# Tuning a minibinder against a thermonuclease family protein

The starting design is a 65-residue minibinder with three helices. It sits against a mostly helical patch of its target, a thermonuclease family protein from Pseudomonadota. All structures and binding outcomes here come from computation, and none has been measured.

Target sequence: MVRYLILLGLVLQAGQILADTIAGRVVGVSDGDTITVLRDKEQIKIRLAGIDAPEKAQAFGNVAKQRMADMVFGKDVRVDAKKKDKYGRSIGRVWVASAECQSSDCPKTLDAGMALLTMGLAWHYKKYEKEQPEEERGQYSFAEIEARGKRVGLWSDPKPVPPWEWRHRDKTNDSD

Starting binder sequence: SEQTKAREELDRVVNLFRAGLITKTEAQNALGWLARKLKKHVERSGELRRLYFLAQRYLAEVAAA

A model of the two together, with the target as the first chain:
Amino acid sequence: MVRYLILLGLVLQAGQILADTIAGRVVGVSDGDTITVLRDKEQIKIRLAGIDAPEKAQAFGNVAKQRMADMVFGKDVRVDAKKKDKYGRSIGRVWVASAECQSSDCPKTLDAGMALLTMGLAWHYKKYEKEQPEEERGQYSFAEIEARGKRVGLWSDPKPVPPWEWRHRDKTNDSD
Amino acid sequence: SEQTKAREELDRVVNLFRAGLITKTEAQNALGWLARKLKKHVERSGELRRLYFLAQRYLAEVAAA
Repeated sequence: MVRYLILLGLVLQAGQILADTIAGRVVGVSDGDTITVLRDKEQIKIRLAGIDAPEKAQAFGNVAKQRMADMVFGKDVRVDAKKKDKYGRSIGRVWVASAECQSSDCPKTLDAGMALLTMGLAWHYKKYEKEQPEEERGQYSFAEIEARGKRVGLWSDPKPVPPWEWRHRDKTNDSD
Repeated sequence: SEQTKAREELDRVVNLFRAGLITKTEAQNALGWLARKLKKHVERSGELRRLYFLAQRYLAEVAAA
């Protein structure tokens, strides 16, 4: 009588939100909150999480686009993506080396989205803020509040129009 | 100073809220973040610890409004 012991390995798979890290070079900037990253010959469209930049035809739209390009265009970035939207864009935070760092191995410590908030070139996008991690939500809220209080960028206008209201005012909806 | 800057940041947020210039949610998010930053330093500085508790009092004020 031969007894076989069958070892049943229990693999516990935790249900989790899968974070995806995208590393690559920025090869396009469509506007202040949308960039294209090249990873291994694949072009990946990135929507910056937690911000809404002015539309191309909106006041400060070109300035926001140019500042994003100044920070990231032609540079290696890390994107901490959490999901894709219905247009196939990866939604995430974009990290790039600070321009002030002059070493060959500069850490990617500049949050490009928060930098636009601080400069008054983007809005904290509150429609989906409950999906934003609590620490990130607070940081972005504070950055926007500081820009508003200092009247920098778009906050120099006493009645700035948010991009989501601008899009509804313009029935053509021809923003890129 | 670090303490002066942190106090000014807390006061600026709560005063904007009191003036009706930011929403309850905006104030809670910003004050919450400032409080969490201060909490990291409460063991090394009595002044930063006092500012942490001030932030908690401001959060309570905002919640009750």

The binder meets the target with its first two helices and the loop between them. Binder residues E9, V13, A30, W33 and L34 gather around the target's F142, while I22 in the loop rests on the target's I145. Salt bridges surround this cluster: the binder's R12 pairs with target E146, its E26 with K126 and R148, and its R36 with E134 and E135.

Each variant makes one swap in the parent sequence, meaning the best design so far, and is compared with it. Only a swap that improves the prediction is carried forward.

## 1. E61L

Once E61L is introduced, the predicted interaction with the target weakens. The binder's E61 lies on helix 3 and has no lasting contact with the target, and with leucine there the binder cannot be placed reliably.

The contacts do not explain this result. One possibility is that trading a charged side chain for a greasy one affects the binder's own fold. The parent sequence keeps E61.

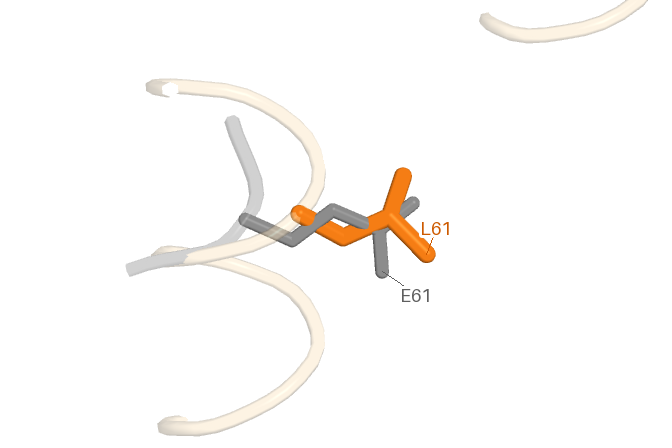
E61L, with the old side chain in gray and the new one in orange; target residues, blue in these close-ups, are too distant to be drawn here. Here and below, any dashes link polar atoms that lie close in one sampled model; the text follows the consensus of the predictions, so the two can differ.

## 2. T25V

T25V makes about no difference to predicted complex formation. On helix 2, the binder's T25 only grazes the target's E129. Valine has nearly the same shape, with a methyl in place of the hydroxyl, so a small effect at such a marginal contact seems reasonable. The variant's position on the target is uncertain, however, which leaves valine's contacts unknown. The swap is not kept.

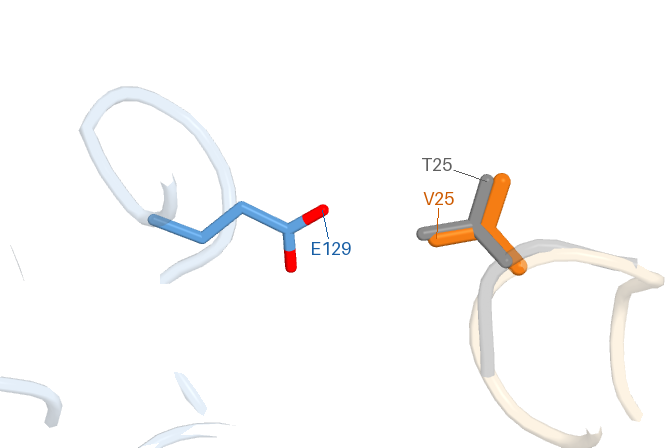
T25V on the binder, shown with the target's E129.

## 3. W33H

Applied to this binder, W33H is predicted to be detrimental to binding. W33 extends from helix 2 across the target's E135, G138, Q139 and F142, and forms a hydrogen bond with E135. The histidine variant has no dependable modelled placement.

Because glycine lacks a side chain, G138 leaves room on the target helix for a broad ring. Histidine is smaller and more polar than tryptophan and probably covers that surface less well. W33 stays.

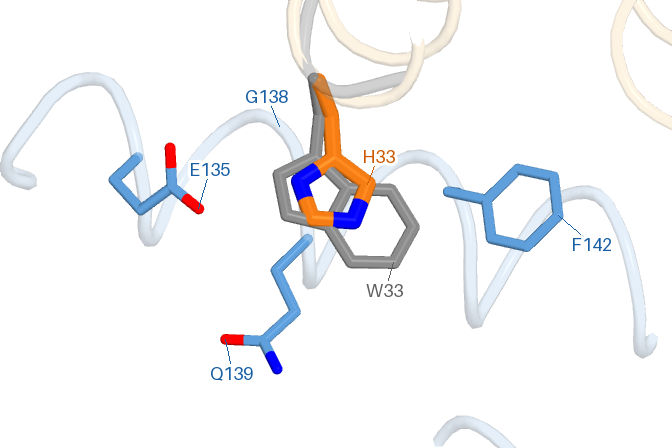
W33H, overlaid on the parent's pose, with target residues E135, G138, Q139 and F142.

## 4. R36Y

When introduced into this binder, R36Y impairs predicted binding. One turn along helix 2 from W33, the binder's R36 lies against the target's E134 and forms salt bridges with both E134 and E135.

With tyrosine, it is unclear how the binder sits. A neutral ring cannot supply the positive charge that suits these neighboring glutamates, which is the likely cost. The parent sequence is unchanged.

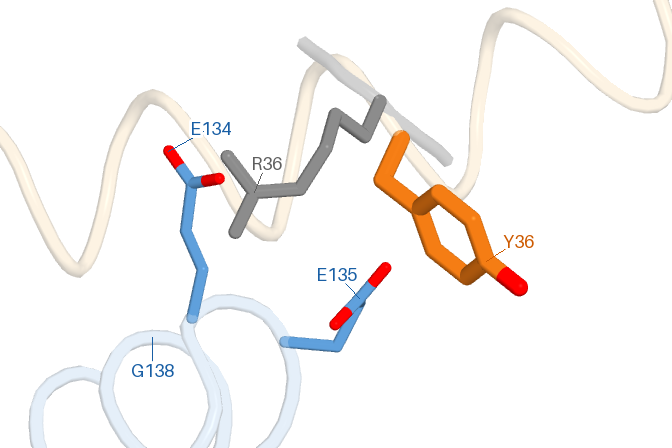
R36Y beside the target's E134, E135 and G138.

## 5. W33Y

Consider W33Y, which leaves predicted binding about where it was. Tyrosine gives up the tryptophan's contact and hydrogen bond with target E135 but still covers G138, Q139 and F142.

Set beside the histidine result, this suggests that a large aromatic face matters more at binder position 33 than that particular hydrogen bond. Tyrosine offers no clear advantage, so the parent sequence retains tryptophan.

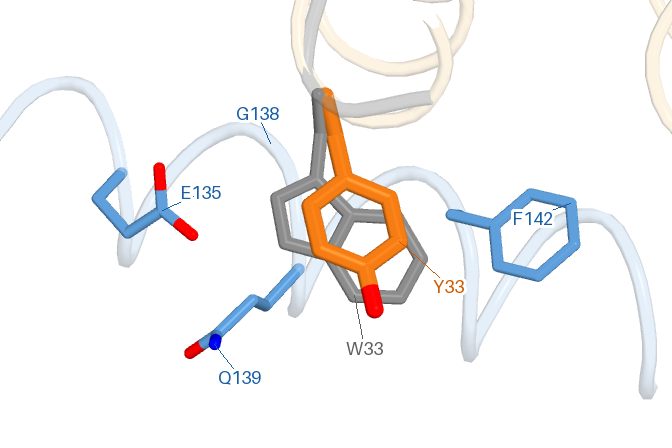
W33Y with E135, G138, Q139 and F142 of the target.

## 6. L34W

The computed verdict on L34W is that binding worsens. L34, on the binder's helix 2, is one of the side chains nestled against the target's F142. The tryptophan variant does not settle into a trustworthy arrangement.

Both residues are hydrophobic, so size is the more plausible problem: a bulky indole may crowd a space that leucine already fills. The swap is dropped.

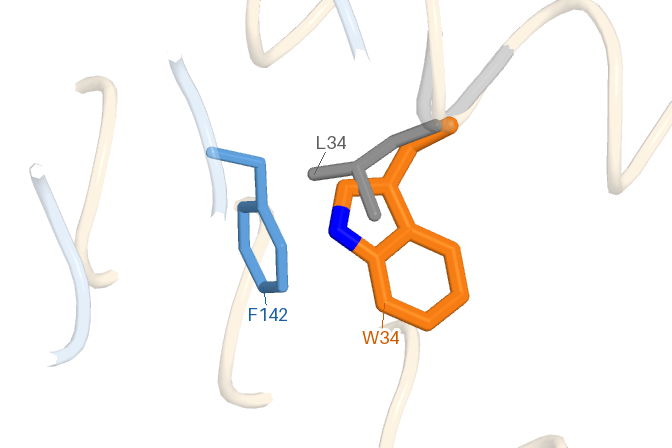
L34W, superimposed on the parent's pose, next to the target's F142.

## 7. I22K

With I22K in place, the modelled interaction weakens. From the loop between helices 1 and 2, the binder's I22 makes a nonpolar contact with the target's I145. No reliable placement emerges for the lysine variant.

Lysine would bring a charge to that greasy contact, with the target's positive R148 also nearby, and either feature could count against it. The starting design remains the parent sequence.

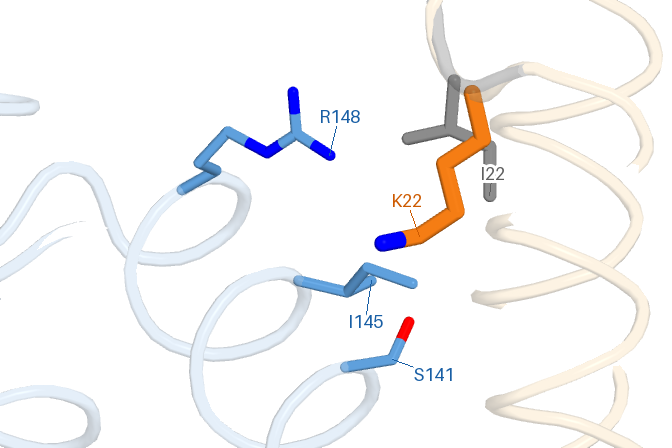
I22K, laid onto the parent's pose, with target residues S141, I145 and R148.

## 8. E9R

For predicted complex formation, E9R is of little consequence. E9 on the binder's helix 1 leans against the target's F142, and arginine does the same. Nearby, the binder's V13 picks up a contact with target I145.

Since reversing the charge changes so little, the contact with F142 may depend mainly on the hydrocarbon stretch that both side chains share. E9 is retained.

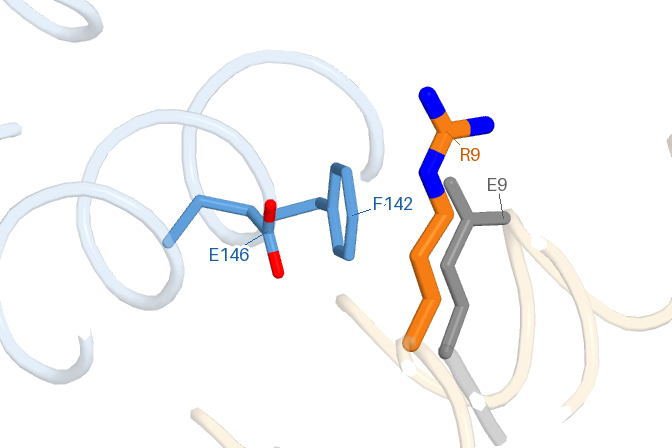
E9R near the target's F142 and E146.

## 9. L21E

L21E is predicted to benefit binding. In the binder's loop, L21 only brushes the target's R148, whereas E21 makes a backbone hydrogen bond to it. Helix 1 gains contacts too, with binder V13 meeting target I145 and binder L16 meeting target G149.

A negative side chain plausibly suits this edge of the site, where the target presents R148 and R151. A backbone bond does not itself require glutamate, so the swap may also help by letting the loop sit closer. L21E is carried forward into the new parent sequence.

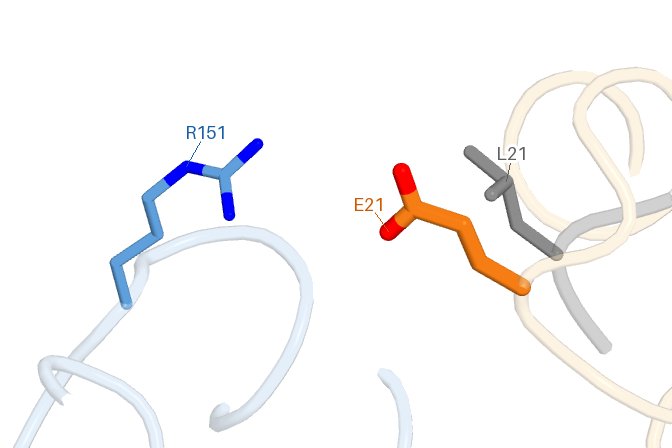
L21E in the binder's loop, shown with the target's R151.

## 10. R12Q

Added to the parent sequence that carries L21E, R12Q improves predicted binding. On helix 1, the binder's R12 lies along the target's E146 and forms a salt bridge with it, but also sits close to the positive K150. Glutamine instead makes a hydrogen bond to the backbone of E146, and binder A30 gains a contact with target S141.

The salt bridge may be worth less than it looks, offset by repulsion from K150 that a neutral side chain avoids. The parent sequence now carries R12Q+L21E.

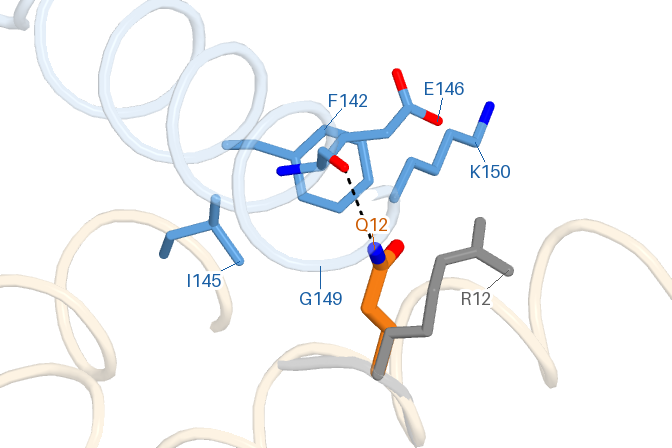
R12Q among target residues F142, I145, E146, G149 and K150.

## 11. W33H

Now take W33H in the updated parent sequence, where it makes predicted binding far worse. Histidine still touches the target's G138, Q139 and F142, but the tryptophan's contact and hydrogen bond with E135 are gone. The binder's R36 also loses its salt bridge to E135.

Tyrosine gives up the same hydrogen bond at little cost in the starting design, so that bond alone is unlikely to be the explanation. The smaller, more polar ring and the disturbance to R36 may both contribute. W33 is kept.

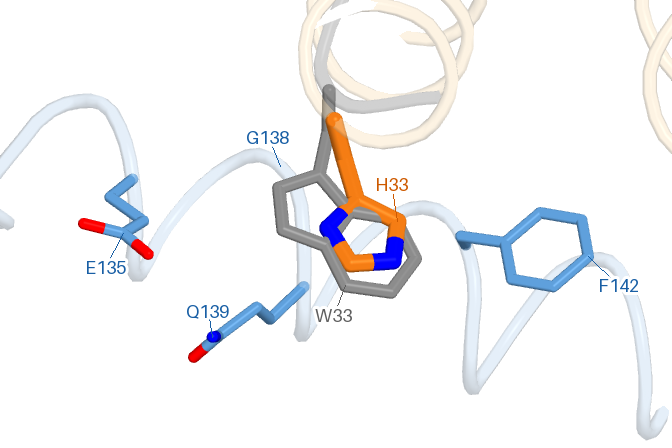
W33H in the updated binder, with the target's E135, G138, Q139 and F142.

## 12. Q12L

The verdict on Q12L is a large improvement in predicted binding. The glutamine's hydrogen bond to the backbone of target E146 gives way to a leucine resting against that residue. The salt bridge between binder E26 and target R148, seen in the starting design but absent from the current parent, returns.

Position 12 thus ranks leucine above glutamine, and glutamine above arginine. A reasonable inference is that this spot, near the target's F142, I145 and the carbon chain of E146, rewards nonpolar packing more than polar pairing. L12 joins E21 in the parent sequence.

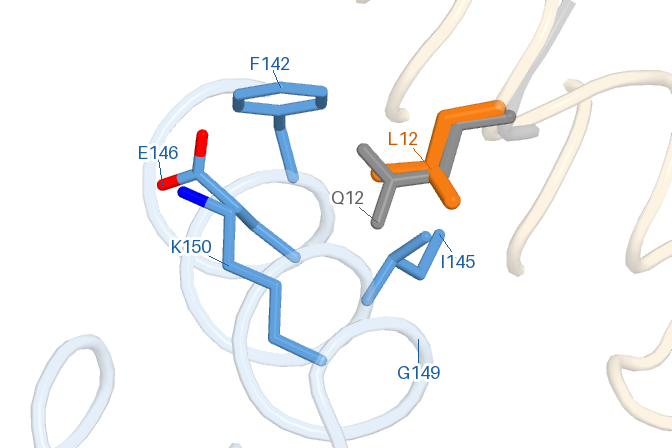
Q12L with the target's F142, I145, E146, G149 and K150.

## 13. W33N

Once W33N is introduced, the predicted interaction weakens sharply. Tryptophan spans the target's E135, G138, Q139 and F142, while the asparagine variant cannot be positioned with any certainty.

Asparagine can donate a hydrogen bond, but it is short and has no ring to lay over this surface. The result fits the idea that binder position 33 needs a large aromatic side chain. The parent sequence stays as it is.

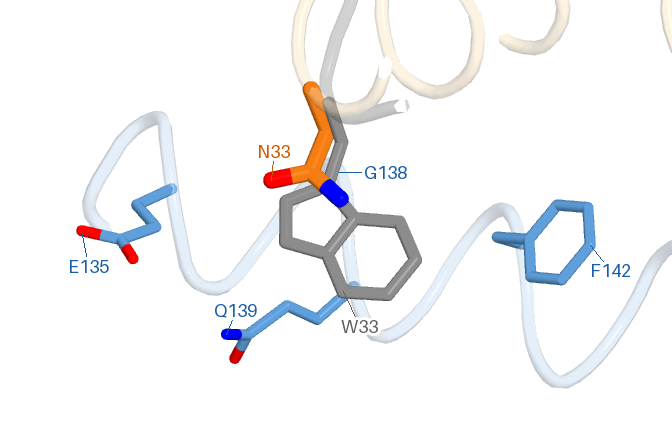
W33N alongside target residues E135, G138, Q139 and F142.

## 14. N29D

N29D brings no clear gain or loss in modelled complex formation. On helix 2, the binder's N29 forms a hydrogen bond with the target's E129 and lies against R137. Aspartate keeps the R137 contact and adds a salt bridge there, but it loses the hydrogen bond and puts a negative charge close to E129.

The new attraction and these costs appear roughly to cancel. N29 remains.

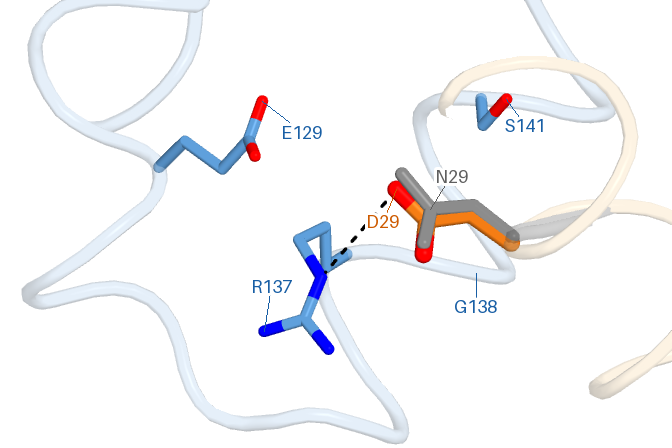
N29D with the target's E129, R137, G138 and S141.

## 15. E26Y

E26Y is predicted to be highly detrimental to binding. The binder's E26, on helix 2, forms salt bridges with the target's K126 and R148 and a backbone hydrogen bond to S141, though it sits near the negative E144. Tyrosine loses those bonds, instead touching H124, K126 and E144 and making a hydrogen bond to the backbone of H124.

Elsewhere, binder L12 shifts from target E146 to I145, and binder N29 gains a hydrogen bond to target S141. These new contacts apparently cannot replace a carboxylate held between two positive residues. The swap is rejected.

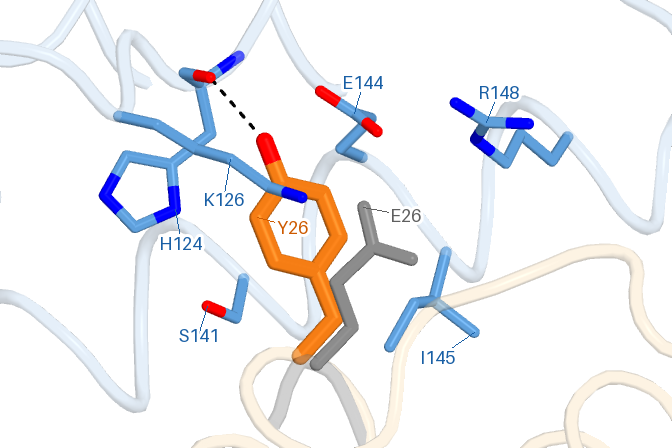
E26Y amid target residues H124, K126, S141, E144, I145 and R148.

## The final design and what the target wants

The best design overall is variant 12, which differs from the start by R12L+L21E. It is predicted to bind far better than the starting design, and its interface is modelled with confidence. In that model, the binder's E21 also forms a salt bridge with the target's R151.

Final binder sequence: SEQTKAREELDLVVNLFRAGEITKTEAQNALGWLARKLKKHVERSGELRRLYFLAQRYLAEVAAA

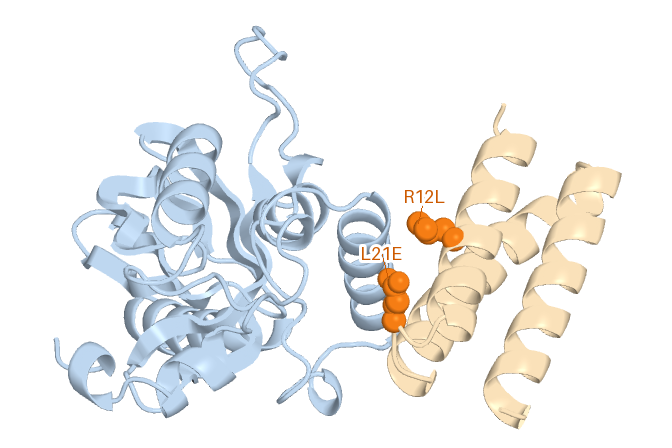
The whole final complex, with the target in pale blue, the binder in pale orange and the changed side chains, L12 and E21, as orange spheres.

The predictions favor a nonpolar center around the target's F142 and I145, supplied by the binder's V13, I22, A30 and L34. Beside it, they favor leucine at binder position 12 and a large aromatic at position 33, either tryptophan or, in the starting design at least, tyrosine.

Around that center, they favor complementary charges: binder R36 for the target's E134 and E135, binder E26 for K126 and R148, and binder E21 near R148 and R151. Binder positions 9, 25 and 29 tolerate the one swap tried at each.

The changes to avoid, by these predictions, are a smaller polar residue at binder position 33, tryptophan's bulk at 34, lysine's charge at 22, and tyrosine in place of the charged residues at 26 or 36. Leucine at 61 is also disfavored, even though it lies away from the interface.